The target is PurS, a subunit of phosphoribosylformylglycinamidine synthase, from cyanobacteria: MPLFNARVQVSLRPSVLDPAGEATRAAAARLGVEGVKRLRIGKAIELDLEAPDRATAQARLKLLSDRLLANPVIEDWSLDLAEAG

The starting binder is a 126-residue nanobody, numbered sequentially along its chain: QVQLQESGGGLVAAGGSLRLSCAASGNTFSILIMGWYRQAPGKERELVASITSEGGTNYADSVKGRFTISRDNAKNTVYLAMASLKPEDTAVYYCAASNRERLNRNGDIEILPDYWGQGTQVTVSS

Co-folded model of the target and the binder:
Amino acid sequence: MPLFNARVQVSLRPSVLDPAGEATRAAAARLGVEGVKRLRIGKAIELDLEAPDRATAQARLKLLSDRLLANPVIEDWSLDLAEAG
Amino acid sequence: QVQLQESGGGLVAAGGSLRLSCAASGNTFSILIMGWYRQAPGKERELVASITSEGGTNYADSVKGRFTISRDNAKNTVYLAMASLKPEDTAVYYCAASNRERLNRNGDIEILPDYWGQGTQVTVSS
């Protein structure tokens, strides 16, 4: 059965406040790093999935991302998918 | 690594047909997503058609019904059959190969090409 490598990136929607990101931006200034205008924090999730074909892998990963990996109210996701040889 | 070589471009009258070929080297052709892109002067490169390793196809709206992508895994070759050609189809056509695609929540799918051919010119005269 084919193996697929997936990388899911989850981020807050632009309209949602990110207190951790703002705290990190402020800390960057205290460290002496000038010019950080905006800083947003997200999650990178890597997984391997066995599926009979690419279309099935896509459907399963969409379900996983929509229902488990991201909060659909406040987060967006994107997914890079590759078939392992 | 994969090397891609296009052929079949040229000058054709409006309403005519051309068939582009792209020969791929390397041992991984059978798992690659293959695509054709085009770039007209002064414009960005755009996806024309793609075909998955399983044979699933996708077309830009501007070419649906006129262009057909196909692949022959035994020959490591992908084809683009172009019919009912218009002057607006004039561009350099590039073969592309990728193991990766990007998806988002909205169901949009984007190929992330890893390899490119050198391109072949297609010119459609009015």

The site on PurS is a strand running from Asp76 to Glu83, the helix carrying Arg54, Ala55 and Gln58, and nearby loop residues. The nanobody's CDR3 lies along the strand, while CDR1 and CDR2 sit near the helix. All structures and binding outcomes here are computed predictions, not measurements.

## Round 1: Leu103 and Leu112

The first mutations are p.Leu103Ile and p.Leu112Gly, in CDR3. Leu103 rests against target Gln58 and Leu79 and pairs backbones with Leu79, while Leu112 grazes target Asp80.

The variant is predicted to bind far worse, with no reliable placement on PurS. Isoleucine's branch near the backbone may fit poorly, or glycine may loosen the loop.

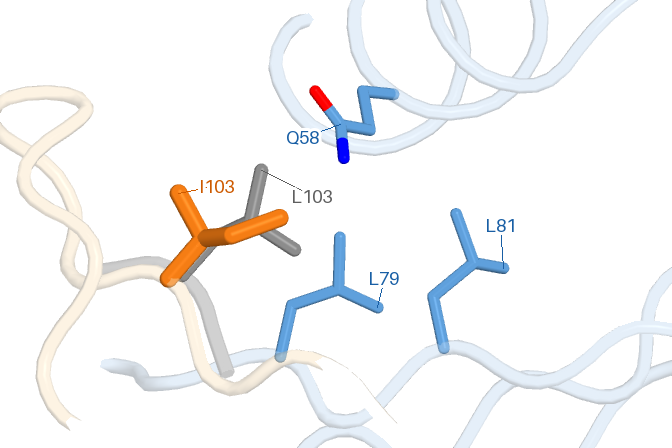
p.Leu103Ile near target Gln58, Leu79 and Leu81, with the old side chain gray, the new one orange and target residues blue. Throughout, dashed lines are the polar contacts of just the one model drawn; the text counts only contacts that most of the models share.

## Round 2: Ile31 and Asn99

Next come p.Ile31Ser and p.Asn99Thr. Ile31, in CDR1, brushes target Arg54, Glu83 and Gly85, and Asn99, in CDR3, hydrogen-bonds to the Glu83 backbone.

This pair falls far behind in the prediction, leaving the binding position uncertain. Threonine may be too short to replace asparagine's bond.

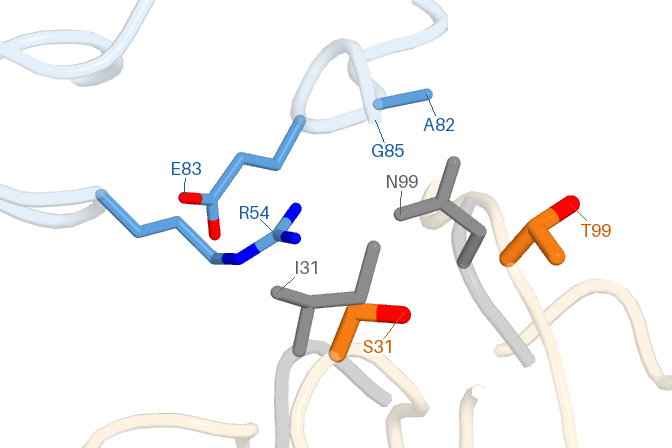
p.Asn99Thr and p.Ile31Ser near target Arg54, Ala82, Glu83 and Gly85.

## Round 3: Asp114

p.Asp114Glu lengthens a CDR3 residue that has no lasting contact with PurS.

The result is a better predicted binder and becomes the working design. Glu114 also stays clear of the target, but binder Asn99 gains hydrogen bonding to target Arg54, suggesting an indirect effect on loop shape.

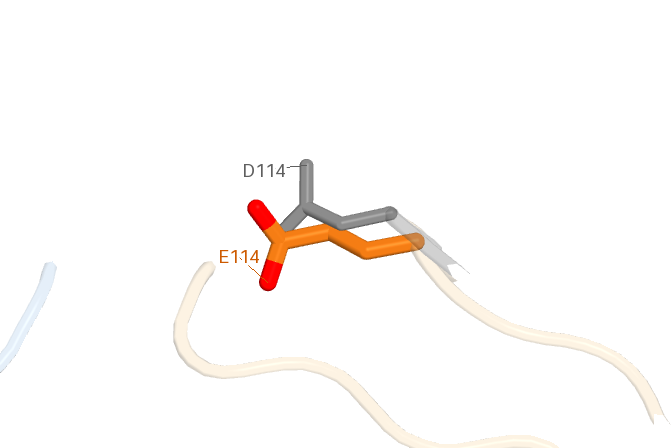
p.Asp114Glu, with no target residue close enough to draw.

## Round 4: Leu103 and Leu112

p.Leu103Pro and p.Leu112Met replace the leucine paired with target Leu79 and the one skimming Asp80.

Predicted binding is much worse, and no convincing complex forms. Proline lacks a backbone NH, so it probably disrupts strand pairing, although methionine could contribute.

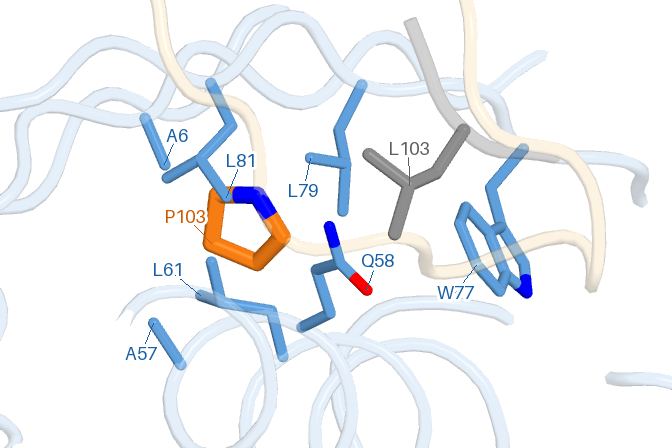
p.Leu103Pro laid onto the earlier pose, near target Gln58, Trp77, Leu79 and Leu81.

## Round 5: Leu103 and Arg105

Here p.Leu103Tyr accompanies p.Arg105Pro. Leu103 sits against target Gln58 and Leu79. Arg105 forms a salt bridge with target Asp76, leans on Pro72 and Trp77, and hydrogen-bonds to Lys62 and Glu75.

The variant is a far poorer predicted binder, without a dependable pose. Tyrosine may crowd leucine's space, while proline gives up arginine's polar bonds.

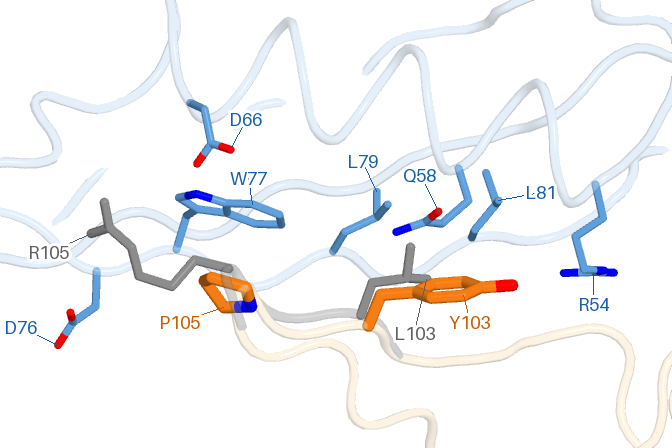
p.Leu103Tyr and p.Arg105Pro near target Gln58, Asp76, Trp77 and Leu79.

## Round 6: Arg102 and Leu112

p.Arg102Asn changes the CDR3 arginine salt-bridged to target Asp80, and p.Leu112Val shortens the leucine beside that aspartate.

Together they are expected to reduce affinity. Asn102 hydrogen-bonds to Asp80, and Val112 loses touch with it. A neutral amide may be a weaker partner for the acid than arginine.

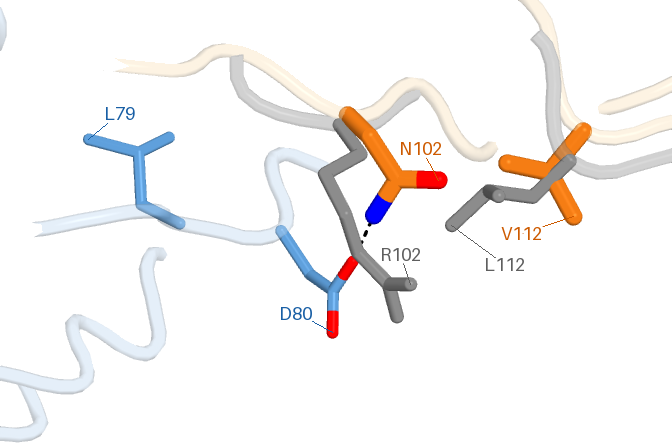
p.Arg102Asn and p.Leu112Val near target Leu79 and Asp80.

## Round 7: Glu101

p.Glu101Thr alters a CDR3 residue that salt-bridges target Arg54, hydrogen-bonds to Gln58 and pairs backbones with Leu81.

The prediction is essentially unchanged, so the working design keeps Glu101. Threonine hydrogen-bonds to Arg54 and Gln58 and preserves the pairing, which suggests the negative charge is dispensable.

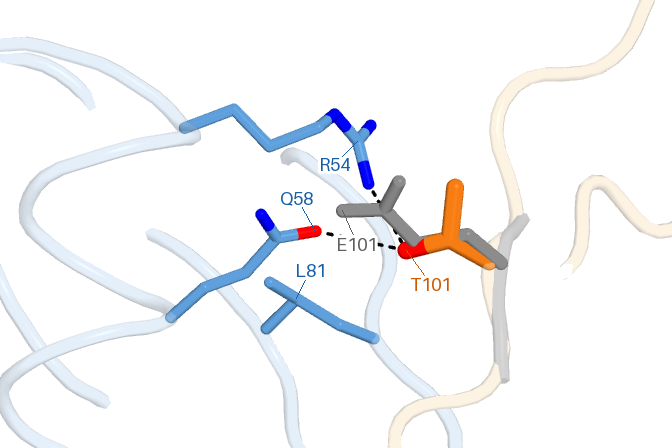
p.Glu101Thr near target Arg54, Gln58 and Leu81.

## Round 8: Glu54 and Glu101

This round combines p.Glu54Asp and p.Glu101Asn. Binder Glu54, in CDR2, contacts target Asp53 and Arg54 and lies near the like-charged Glu83. Glu101 links to target Arg54, Gln58 and Leu81.

The pair comes out ahead in the prediction, and both mutations are kept. Binder Asp54 hydrogen-bonds to the target's Ala55 backbone, and Asn101 bonds to all of glutamate's partners. Binder Ser53 and Asn99 gain hydrogen bonds to target Glu83. Moving an acid away from Glu83 may help, though it now sits close to target Asp53, and neither mutation is tested alone.

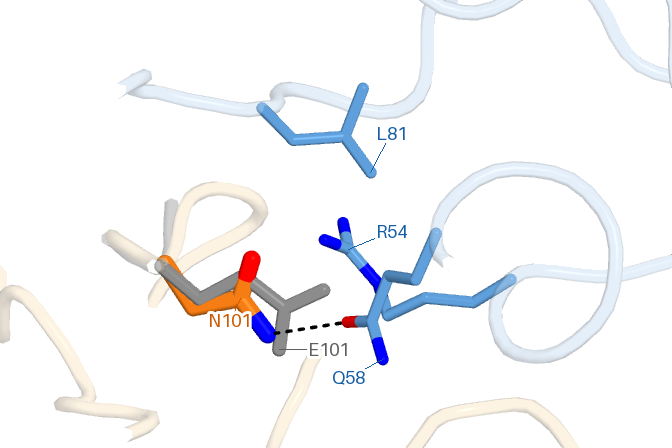
p.Glu101Asn near target Arg54, Gln58 and Leu81.

## Round 9: Ile33 and Ser53

The mutations are p.Ile33Ala in CDR1 and p.Ser53Met in CDR2. Ile33 lies against target Arg54, and Ser53 hydrogen-bonds to target Glu83.

They are expected to reduce affinity sharply, and the nanobody finds no settled position. Alanine offers less packing surface and methionine has no hydroxyl, so either could be responsible.

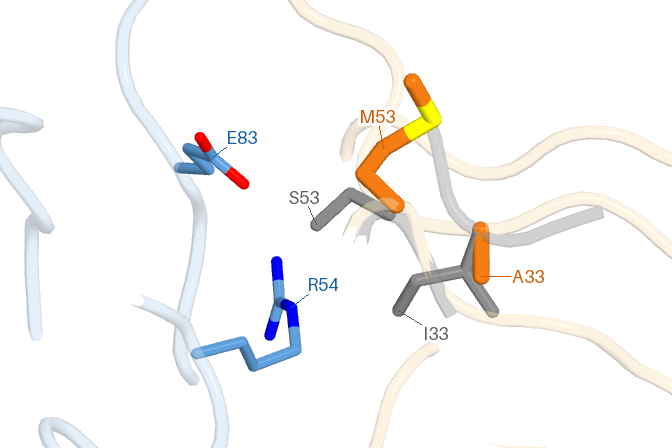
p.Ser53Met and p.Ile33Ala laid onto the earlier pose, near target Arg54 and Glu83.

## Round 10: Asn99 and Leu112

p.Asn99Asp and p.Leu112Arg both add charge. Asn99 hydrogen-bonds to target Arg54 and Glu83, while Leu112 lightly touches Asp80.

The variant lands far behind in the prediction. Asp99 makes only glancing contacts, and Arg112 makes none that last. Aspartate lacks asparagine's side-chain hydrogen-bond donor and may be repelled by Glu83.

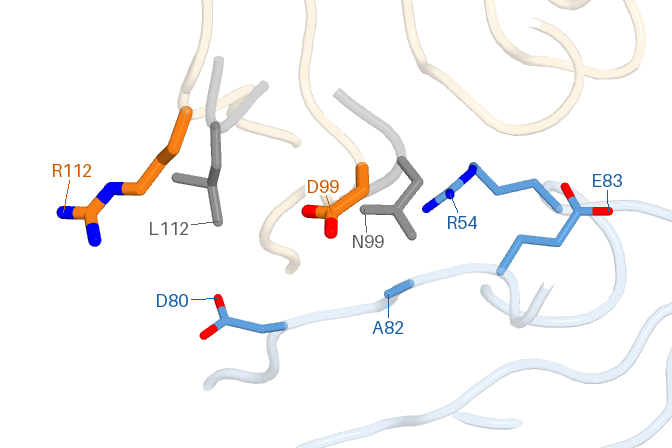
p.Asn99Asp and p.Leu112Arg near target Arg54, Asp80, Ala82 and Glu83.

## Round 11: Arg102 and Asn104

p.Arg102Leu and p.Asn104Phe put hydrophobic side chains into CDR3, where Arg102 salt-bridges target Asp80 and Asn104 rests on Ser78.

This is a much poorer predicted binder, with no trustworthy docking. Greasy residues probably suit this polar face of the strand badly.

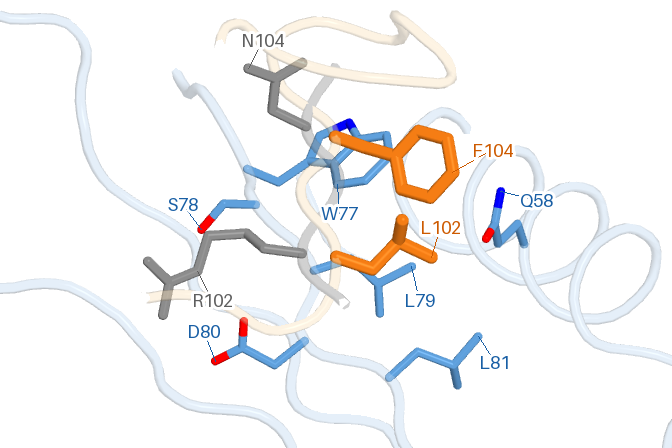
p.Asn104Phe and p.Arg102Leu near target Ser78, Leu79 and Asp80.

## Round 12: Arg105 and Ile109

p.Arg105Ser and p.Ile109Ser shrink two CDR3 residues. Arg105 engages target Asp76, Trp77 and their neighbors but lies near the positive Arg13. Ile109 just reaches target Gln58.

The variant is predicted to bind better, and both serines join the working design. Ser105 hydrogen-bonds to Asp76 and pairs backbones with Trp77, while Ser109 sits clear of PurS. Longer strand pairing and less repulsion from Arg13 are plausible reasons, though the mutations are not separated.

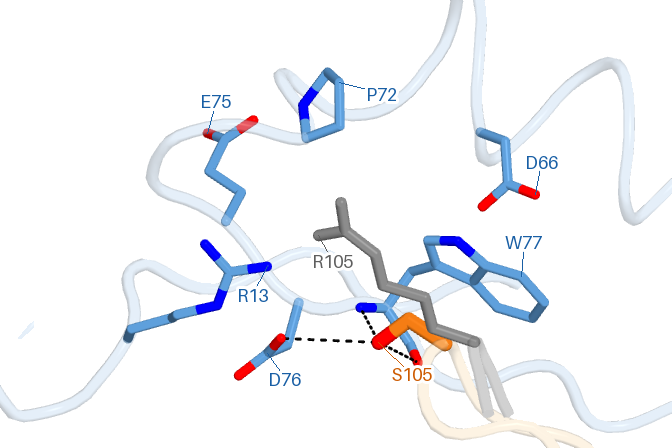
p.Arg105Ser near target Arg13, Asp76 and Trp77.

## Round 13: Asn104 and Ser105

Next are p.Asn104Tyr and p.Ser105Pro. Asn104 touches target Ser78, and Ser105 bonds to Asp76 and Trp77.

Predicted binding is far worse. The nanobody docks differently, with Tyr104 against target Pro14 and Asp76, and Pro105 out of steady contact. Proline probably cannot continue the pairing with Trp77, and tyrosine's bulk may encourage the shift.

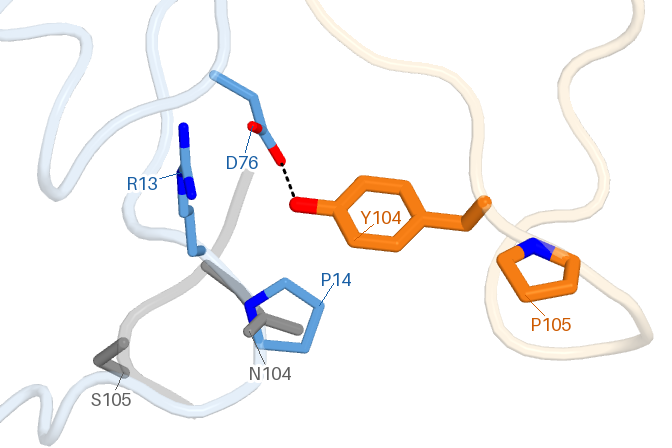
p.Asn104Tyr and p.Ser105Pro near target Arg13, Pro14 and Asp76, with the old binder laid onto the new pose.

## Round 14: Asn101 and Asn104

p.Asn101Lys and p.Asn104Trp enlarge two asparagines. Asn101 bonds to target Arg54, Gln58 and Leu81, and Asn104 lies on Ser78.

A large drop in affinity is expected. Lys101 retains only the backbone pairing with Leu81, while Trp104 still contacts Ser78. Lysine's positive side chain cannot accept hydrogen bonds, making it a likely mismatch for Arg54.

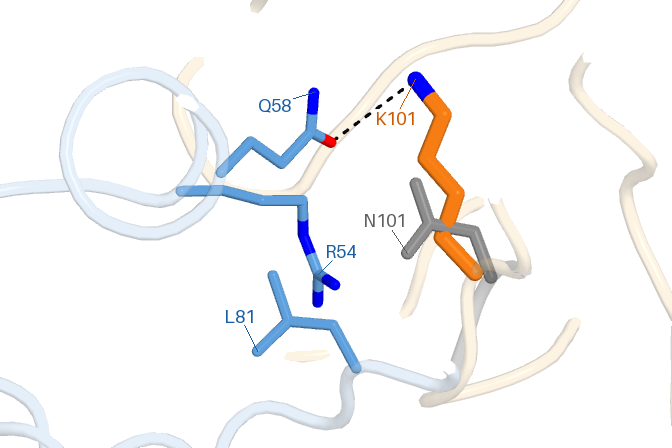
p.Asn101Lys near target Arg54, Gln58 and Leu81.

## Round 15: Arg100 and Ser109

p.Arg100Tyr replaces a CDR3 residue resting on target Ala82, and p.Ser109Ile restores isoleucine where serine has no steady contact.

The pair comes out far behind in the prediction. Tyr100 still meets Ala82 and Ile109 brushes Gln58, but binder Asn99 loses its backbone pairing with Glu83. These modest changes do not readily explain so large a drop.

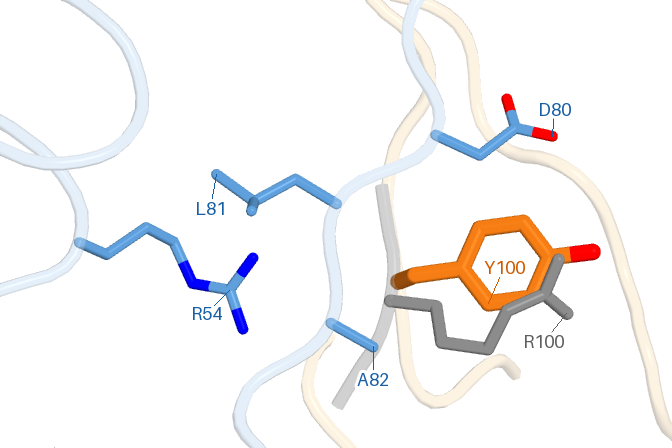
p.Arg100Tyr near target Arg54, Asp80, Leu81 and Ala82.

## Round 16: Gly56 and Asn99

p.Gly56Glu changes a CDR2 residue with no regular target contact, and p.Asn99Phe replaces the asparagine bonded to target Arg54 and Glu83.

The variant is predicted to bind worse. Glu56 stays away from PurS, and Phe99 keeps its backbone bond to Arg54 but lets go of Glu83. Binder residues 52 to 54 also lose contacts, perhaps displaced by the ring.

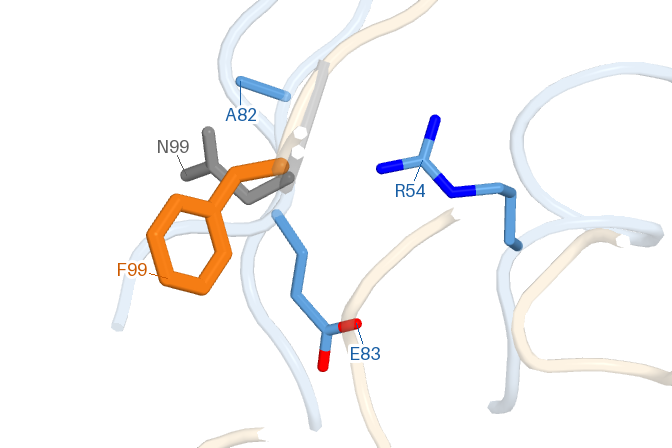
p.Asn99Phe near target Arg54, Ala82 and Glu83.

## What PurS asks of a binder

The best design comes from round 12 and carries p.Glu54Asp, p.Glu101Asn, p.Arg105Ser, p.Ile109Ser and p.Asp114Glu. It is predicted to bind far better than the start, with moderate confidence in the modelled interface.

Its sequence is: QVQLQESGGGLVAAGGSLRLSCAASGNTFSILIMGWYRQAPGKERELVASITSDGGTNYADSVKGRFTISRDNAKNTVYLAMASLKPEDTAVYYCAASNRNRLNSNGDSEILPEYWGQGTQVTVSS

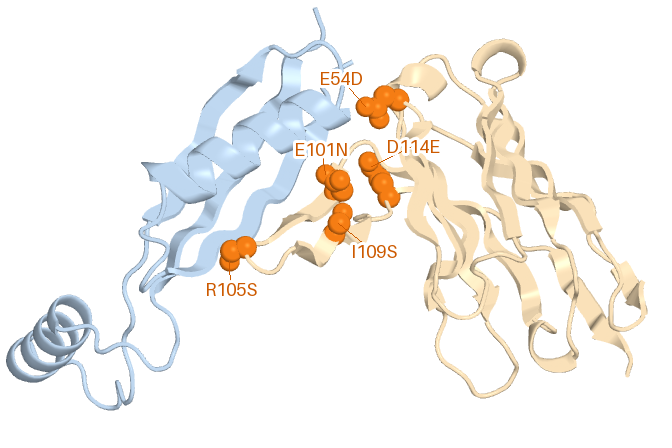
The final complex, with the target pale blue, the binder pale orange and side chains that differ from the start as orange spheres.

The predictions favor a CDR3 that extends the target's sheet, with binder positions 99, 101, 103 and 105 pairing with Glu83, Leu81, Leu79 and Trp77. The preferred side chains are asparagine at 99, a hydrogen-bond acceptor at 101 for target Arg54 and Gln58, leucine at 103 and a small serine at 105. Between them, binder Arg100 covers target Ala82, Arg102 complements Asp80 and the compact Asn104 meets Ser78. From the other loops, Ile33 supports target Arg54, Ser53 bonds to Glu83 and Asp54 reaches the Ala55 backbone.

The predictions argue against proline in the paired stretch, aromatic rings at 99, 100, 103 or 104, a positive charge at 101 and losing the charge at 102. Each of these was tried alongside another mutation, so the overall pattern is firmer than any single rule.